# Fitting a Minibinder to the Helical Surface of a Globin

The site on this globin from Hyphomicrobiales posed a problem of mixed chemistry. Leucine, valine, proline and tyrosine lay among glutamines and charged side chains. Covering nonpolar groups is generally favorable, but taking water away from their polar neighbors has a cost unless they find new partners.

Target sequence: MSESEAASIYERIGGAEAIDRVVESFYRQMSLLPQAQTIRAMHGDGLIGMKSVLKKFLSEQTGGPVLYSSEKGHPPMRQRHMAFPIDNYAADVWMECMDLALAEHVADAETRVQLHDKVQKLADMMRNTG

Starting minibinder, 68 residues: MTYWDLSPEERAIVDEGMGQKSKEQFAAFKKLSPEEKEKAQKLLQEILEAVRAGDMDRAKELIKQYPQ

A model of the two together, with the target as the first chain:
């Protein structure tokens, strides 16, 4: 199916502004959820850069502008996180933060599930220990 | 307000109060309804605000109320 025949997830949630809201909320949840303090600390002073990379990745994955793959020098998202141990527990907490952000900013239940599934694949790729 | 708005000393207080039960608290949190999760998140914000204000008795009491 071509994207010209159906609205992309990106379009349905509101484009770049919606991606921004979701990602900002995600990092806010990561800073609020007490179980997320370890994974949040792994980002340290690089938080602004990590927000930008995640925004670009999600824009691309949802049918928006191809911003992540087109930039030279970006490592694959999995390689970007391989310097930090992310076990099953950390990945579950990471995903919960994302689900909280999606619940806050994406009203349509079907769209939330579709977006959740795409982000779950990202979380699975970042997992490097069990 | 977020955890990262706190000073290193304030963050240490939150870490000490919350960190020993992280996995148990997460398991309890995940079982909450959406409405209960919202209340838990508001409680967490109150904990951070209490720590910022220096109200350690209130912060400790609020931490005890967090789902676990």
């Amino acid at each position: 199916m071509s994207e010209s025949e159906a609205a992309s997830i990106y379009e349905r949630i509101g484009g770049a502004e919606a991606i921004d809201r979701v990602v900002e909320s995600f990092y806010r949840q990561m800073s609020l959820l007490p179980q997320a303090q370890t994974i949040r600390a792994m980002h340290g002073d690089g938080l602004i850069g990590m927000k930008s990379v995640l925004k670009k990745f999600l824009s691309e994955q949802t049918g928006g502008p191809v911003l992540y793959s087109s930039e030279k020098g970006h490592p694959p998202m999995r390689q970007r996180h391989m310097a930090f141990p992310i076990d099953n527990y950390a990945a579950d907490v990471w995903m919960e933060c994302m689900d909280l952000a999606l619940a806050e900013h994406v009203a349509d239940a079907e769209t939330r599930v579709q977006l959740h599934d795409k982000v779950q694949k990202l979380a699975d790729m970042m997992r490097n220990t069990g | 307000m977020t955890y990262w708005d706190l000073s290193p000393e304030e963050r240490a207080i939150v870490d000490e109060g919350m960190g020993q039960k992280s996995k148990e608290q997460f398991a309890a949190f995940k079982k909450l309804s959406p409405e209960e999760k919202e209340k838990a998140q508001k409680l967490l914000q109150e904990i951070l605000e209490a720590v910022r204000a220096g109200d350690m008795d209130r912060a400790k009491e609020l931490i005890k109320q967090y789902p676990q």

All structures and binding outcomes described here came from computation, not from measurement.

In the starting model, the binder's N-terminal loop lay against target S31, Q37, R40 and A41. Helix 2 set binder F26 and F29 on a surface that included target L33, Y89, V93 and L100, while helix 3 reached target Q29, L32 to P34, and E96. Each candidate was made from, and compared with, the incumbent, meaning the best design up to that point.

## The aromatic residues and their neighbors

The first candidate combined Y3→L + F26→Y + L44→A, and predicted affinity fell. Binder Y3 had hydrogen-bonded to target Q37, binder F26 had rested on target Q35, Y89, D92, V93 and E96, and binder L44 had covered target L32, L33 and P34. No reliable binding geometry emerged. A lost hydrogen bond, a buried hydroxyl or a shortened side chain could each have been responsible.

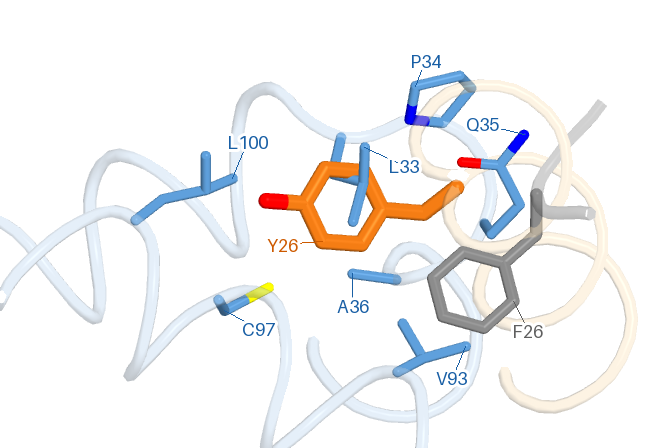
Binder F26→Y, laid onto the incumbent's pose near target L33, Q35 and V93, with the old side chain gray, the new one orange and target residues blue. The close-ups each come from a single predicted structure, whose polar contacts are dashed; the discussion ignores those that don't recur across predictions.

F29→Y + Q41→I + Y66→L made the design less likely to bind, by the model. Binder F29 had lain against target L33, E96 and L100, binder Q41 had hydrogen-bonded to target Q29, and binder Y66 had grazed target L33 and P34. A hydroxyl may have been unwelcome beside the leucines, but the candidate's placement was uncertain and the changes could not be separated.

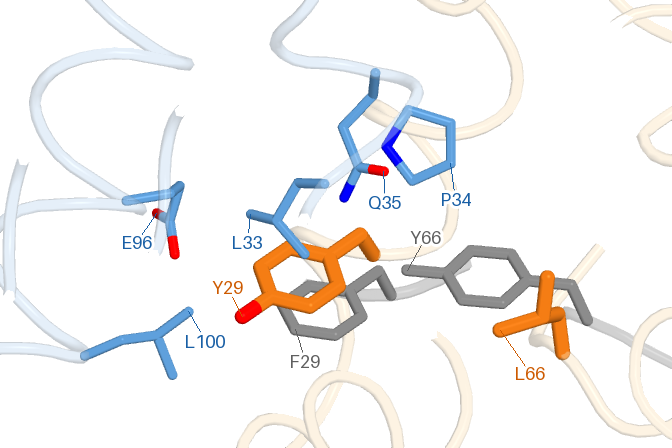
Binder F29→Y and Y66→L, with target L33, P34, Q35, E96 and L100.

With Q20→D + K21→M + Q41→I, predicted affinity rose. Binder position 41 exchanged its hydrogen bond to target Q29 for packing against target L33. Binder M21 settled on target P34, where the lysine had found no lasting partner, and position 20 stayed free of stable contacts. Elsewhere, binder T2 gained target L32, binder L44 lost it, and binder K37 reached target L100.

Better nonpolar cover of target L33 and P34 was a plausible cause, although no change was isolated, and Q41→I had also belonged to the preceding, less favorable combination. All three changes were carried forward.

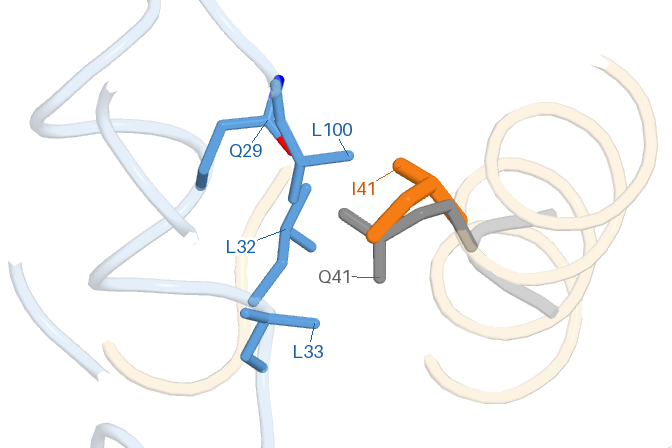
Binder Q41→I, with target Q29, L32, L33 and L100.

Predicted affinity fell sharply for Y3→E + M18→E + K23→M. In the incumbent, binder Y3 leaned on target Q37 and shared a backbone hydrogen bond with target S31, binder M18 brushed target P34, and binder K23 lay on target Y89. The model could not place this candidate with confidence. The new carboxylates may have been costly to bury, and removing the lysine may also have mattered.

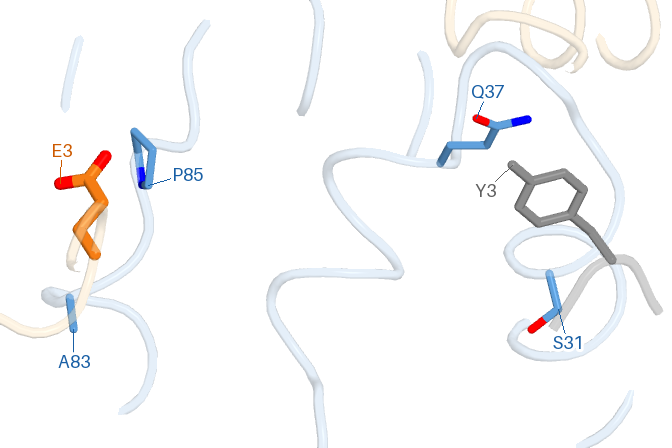
Binder Y3→E, overlaid on the incumbent's pose, with target S31, Q37, A83 and P85.

## Around target E96 and L100

The candidate carrying K23→I + Q25→H + K37→M was far less likely to bind, by the model, and had no dependable pose. Binder K37 had formed a salt bridge with target E96 while resting against target L100. Methionine could offer similar packing but no charge. Binder K23's contact with target Y89 and binder Q25's faint one with target Q35 were also at stake, so the cause remained open.

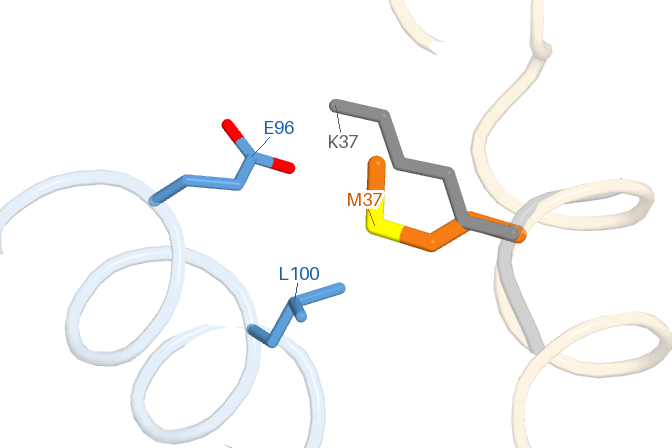
Binder K37→M, superimposed on the incumbent's pose, with target E96 and L100.

K37→Q was tried alone, and predicted affinity dropped steeply. Glutamine can donate hydrogen bonds, but its neutral amide cannot reproduce lysine's salt bridge with target E96. No trustworthy complex was obtained, which suggested that polarity alone was insufficient at this binder position.

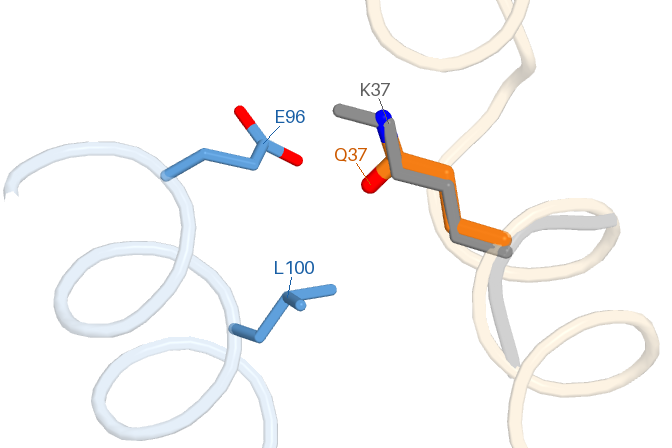
Binder K37→Q, laid onto the incumbent's pose, with target E96 and L100.

Another single change, I41→Y, left the design much less likely to bind, by the model. Binder I41 had met target L33 with a compact hydrocarbon side chain. Tyrosine's larger ring and hydroxyl may have fitted poorly there, though the new pose was too uncertain to demonstrate a clash.

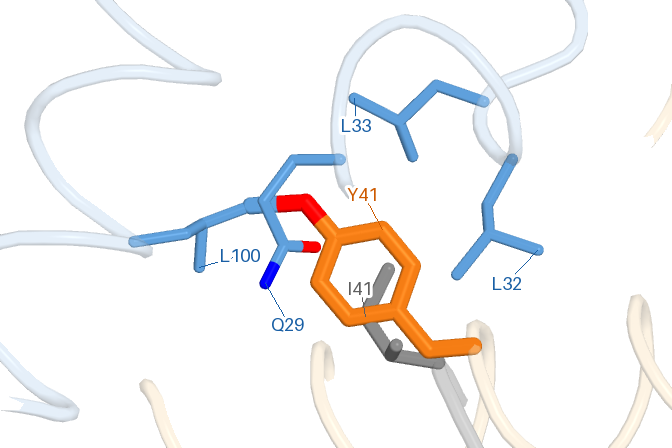
Binder I41→Y, with target Q29, L32, L33 and L100.

D15→S + K23→Y + K30→H brought a large fall in predicted affinity. Binder D15 had only skimmed target Q37, whereas binder K23 and K30 had packed against target Y89 and E96, respectively. Histidine is mostly uncharged at neutral pH, so both lysine replacements removed positive charge near an acidic surface. That was one possible explanation, with no settled geometry to check it against.

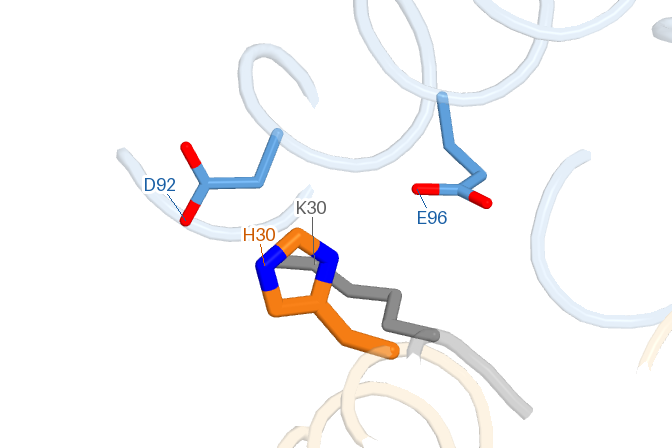
Binder K30→H, with target D92 and E96.

After K37→N, the design was far less likely to bind, by the model, and its position on the target was unresolved. Asparagine lacked both the charge that had paired with target E96 and the long chain that had touched target L100. Methionine, glutamine and asparagine differ in size and polarity but are all neutral, making lost charge the simplest shared interpretation.

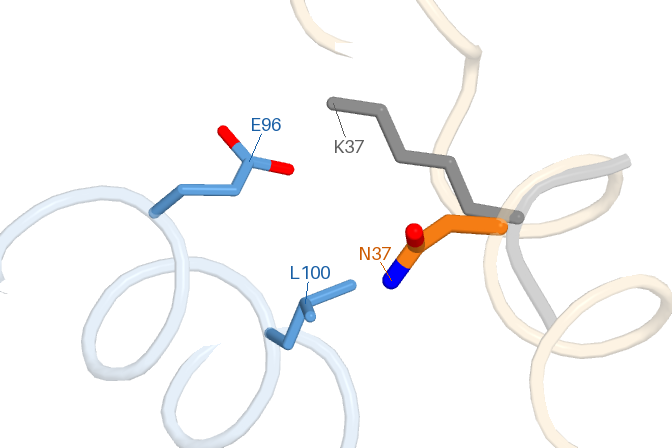
Binder K37→N, overlaid on the incumbent's pose, with target E96 and L100.

## Along target S31 to A41

L48→I produced a large rise in predicted affinity. Binder position 48, in helix 3, made only glancing contact with target L32 both before and after. The gain in packing appeared elsewhere, as binder I41 reached target L100. Moving the side chain's branch closer to the backbone may have adjusted how the helix sat, but the contacts did not explain so large an effect. This candidate became the incumbent.

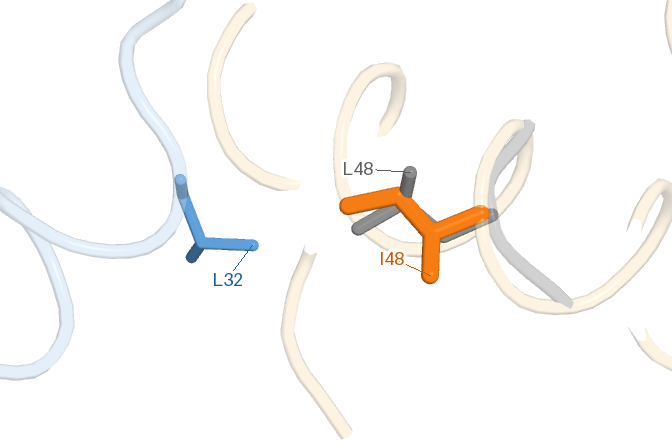
Binder L48→I, with target L32.

For Y3→T + M21→H + S22→Y, predicted affinity fell a long way. In the incumbent, binder Y3 engaged target S31 and Q37, binder M21 covered target P34 and Q35, and the backbone of binder S22 hydrogen-bonded to target Q35. No convincing arrangement replaced these contacts. Adjacent rings may have distorted the loop before helix 2, or the removal of the ring at position 3 may have been the problem.

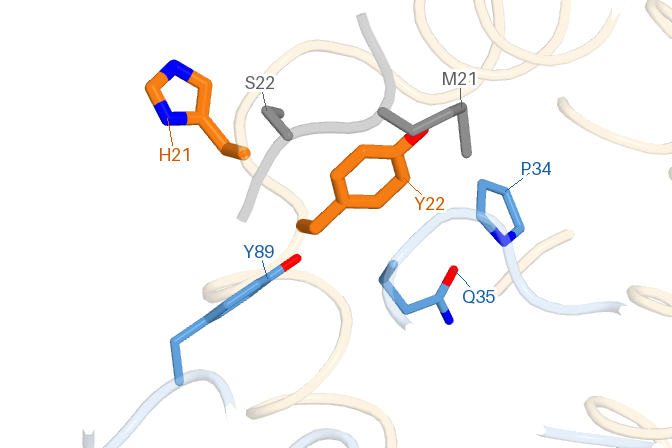
Binder S22→Y and M21→H, with target P34, Q35 and Y89.

By the model, W4→N made binding much less likely. Binder W4 had spread across target S31, Q37, R40 and A41, whereas asparagine retained only S31, adding a hydrogen bond between their backbones. Binder T2 also gained a hydrogen bond to that target backbone, and binder Y3 picked up target L32 and P34. Farther away, binder M21 lost target P34 and Q35, and binder F29 lost target L33. The added hydrogen bonds apparently could not repay the loss of the broad indole surface.

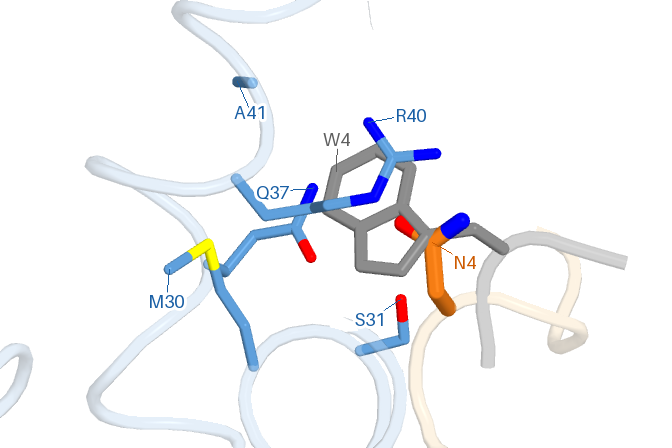
Binder W4→N, with target M30, S31, Q37, R40 and A41.

## Helix 2 and the N-terminal loop

T2→D + Y3→H + F26→V sent predicted affinity sharply down. Binder position 2 let go of target S31 and L32, and position 3 traded target S31 and Q37 for a marginal touch on target L47. Of the broad patch beneath binder F26, valine kept only target D92. The whole binder shifted, with W4 losing target Q37 and A41 and M21 losing target P34. One or more of the replaced residues probably helped set its orientation.

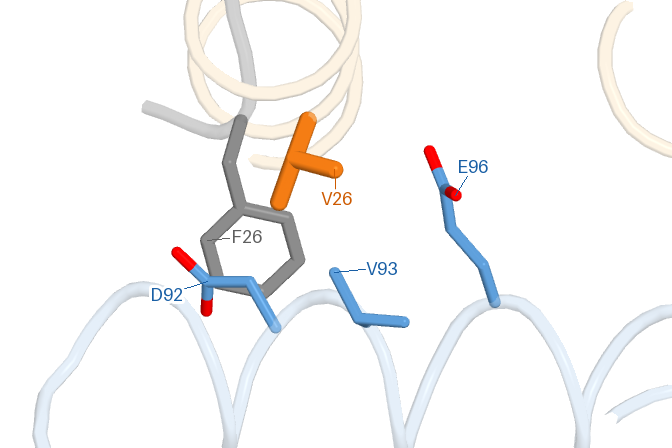
Binder F26→V, with the incumbent laid onto the new pose beside target D92, V93 and E96.

On its own, K23→M lowered predicted affinity greatly. Methionine still lay against target Y89, but binder S22 lost its backbone hydrogen bond to target Q35, and binder K30 came away from target E96. Preserving the local contact was therefore not enough. Lysine's charge may have helped position this segment, an inference consistent with the earlier combinations that put methionine, isoleucine or tyrosine here.

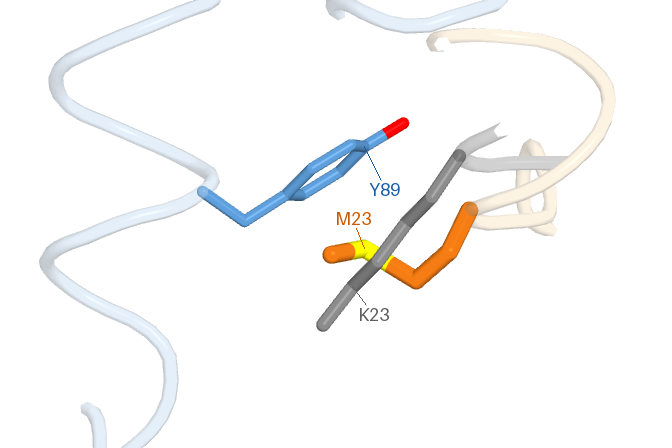
Binder K23→M, with target Y89.

The combination M1→Q + F29→D + K30→R was far less likely to bind, by the model, and yielded no credible pose. Binder M1 had scarcely reached target L32, and arginine preserved the charge of binder K30 beside target E96. Aspartate, however, put a negative charge where binder F29 had contacted target L33, L100 and the already negative E96. It was the strongest chemical suspect, although it was never tested alone.

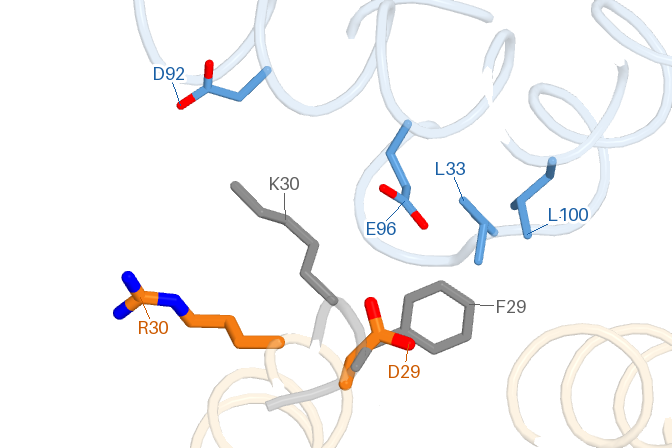
Binder F29→D and K30→R, superimposed on the incumbent's pose, with target L33, D92, E96 and L100.

With W4→Y, predicted affinity fell steeply. Tyrosine kept the packing against target S31 and R40 but not against target Q37 and A41, and binder M21 and S22 both lost their hold on target Q35. Together with the asparagine result, this suggested that the position depended on tryptophan's size and shape, beyond aromatic character alone.

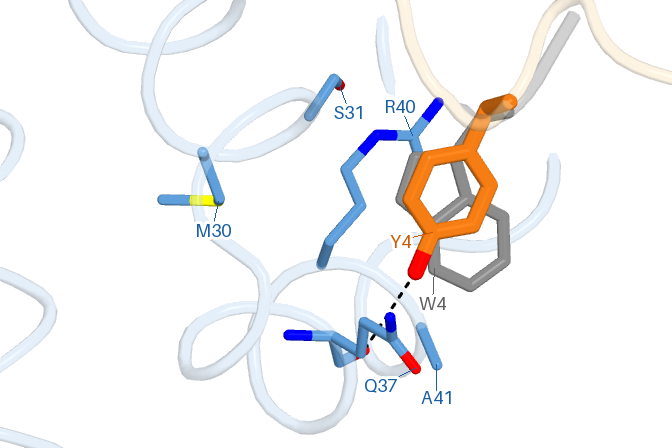
Binder W4→Y, with target M30, S31, Q37, R40 and A41.

## The interface as a whole

The best design overall carried Q20→D + K21→M + Q41→I + L48→I. Its predicted affinity was far above that of the start, and its interface was modelled with confidence.

Final sequence: MTYWDLSPEERAIVDEGMGDMSKEQFAAFKKLSPEEKEKAIKLLQEIIEAVRAGDMDRAKELIKQYPQ

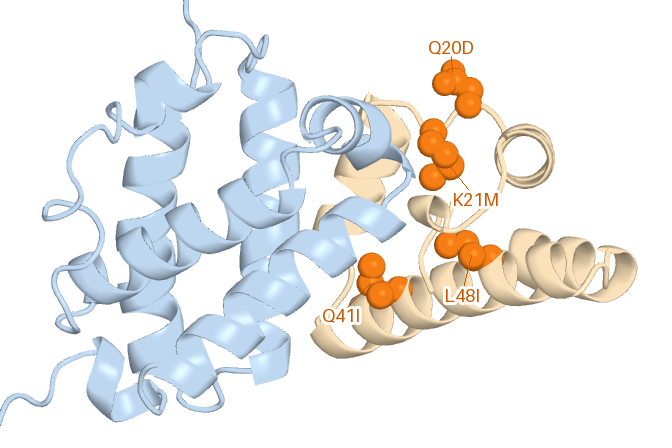
The whole final complex, with the target pale blue, the binder pale orange and side chains that differ from the start as orange spheres.

The predictions favored broad aromatic contacts supported by nonpolar packing. Tryptophan at binder position 4 spanned target S31, Q37, R40 and A41. Binder F26 covered the patch around target Y89 and V93, binder F29 bridged target L33 and L100, and binder Y3 rested on target Q37, though these three were tested only in combinations. Around target L33 and P34, the preferred binder set was M21, I41 and L44, with isoleucine outperforming leucine at the peripheral position 48.

The predictions also favored positive charge near the target's acidic patch: binder K37 paired with target E96, binder K23 lay along target Y89 and, on weaker evidence, binder K30 sat beside target E96. The changes to avoid, by the model, were neutral replacements for binder K23 or K37, smaller side chains at position 4, tyrosine at position 41 and, more tentatively, an acid in place of F29.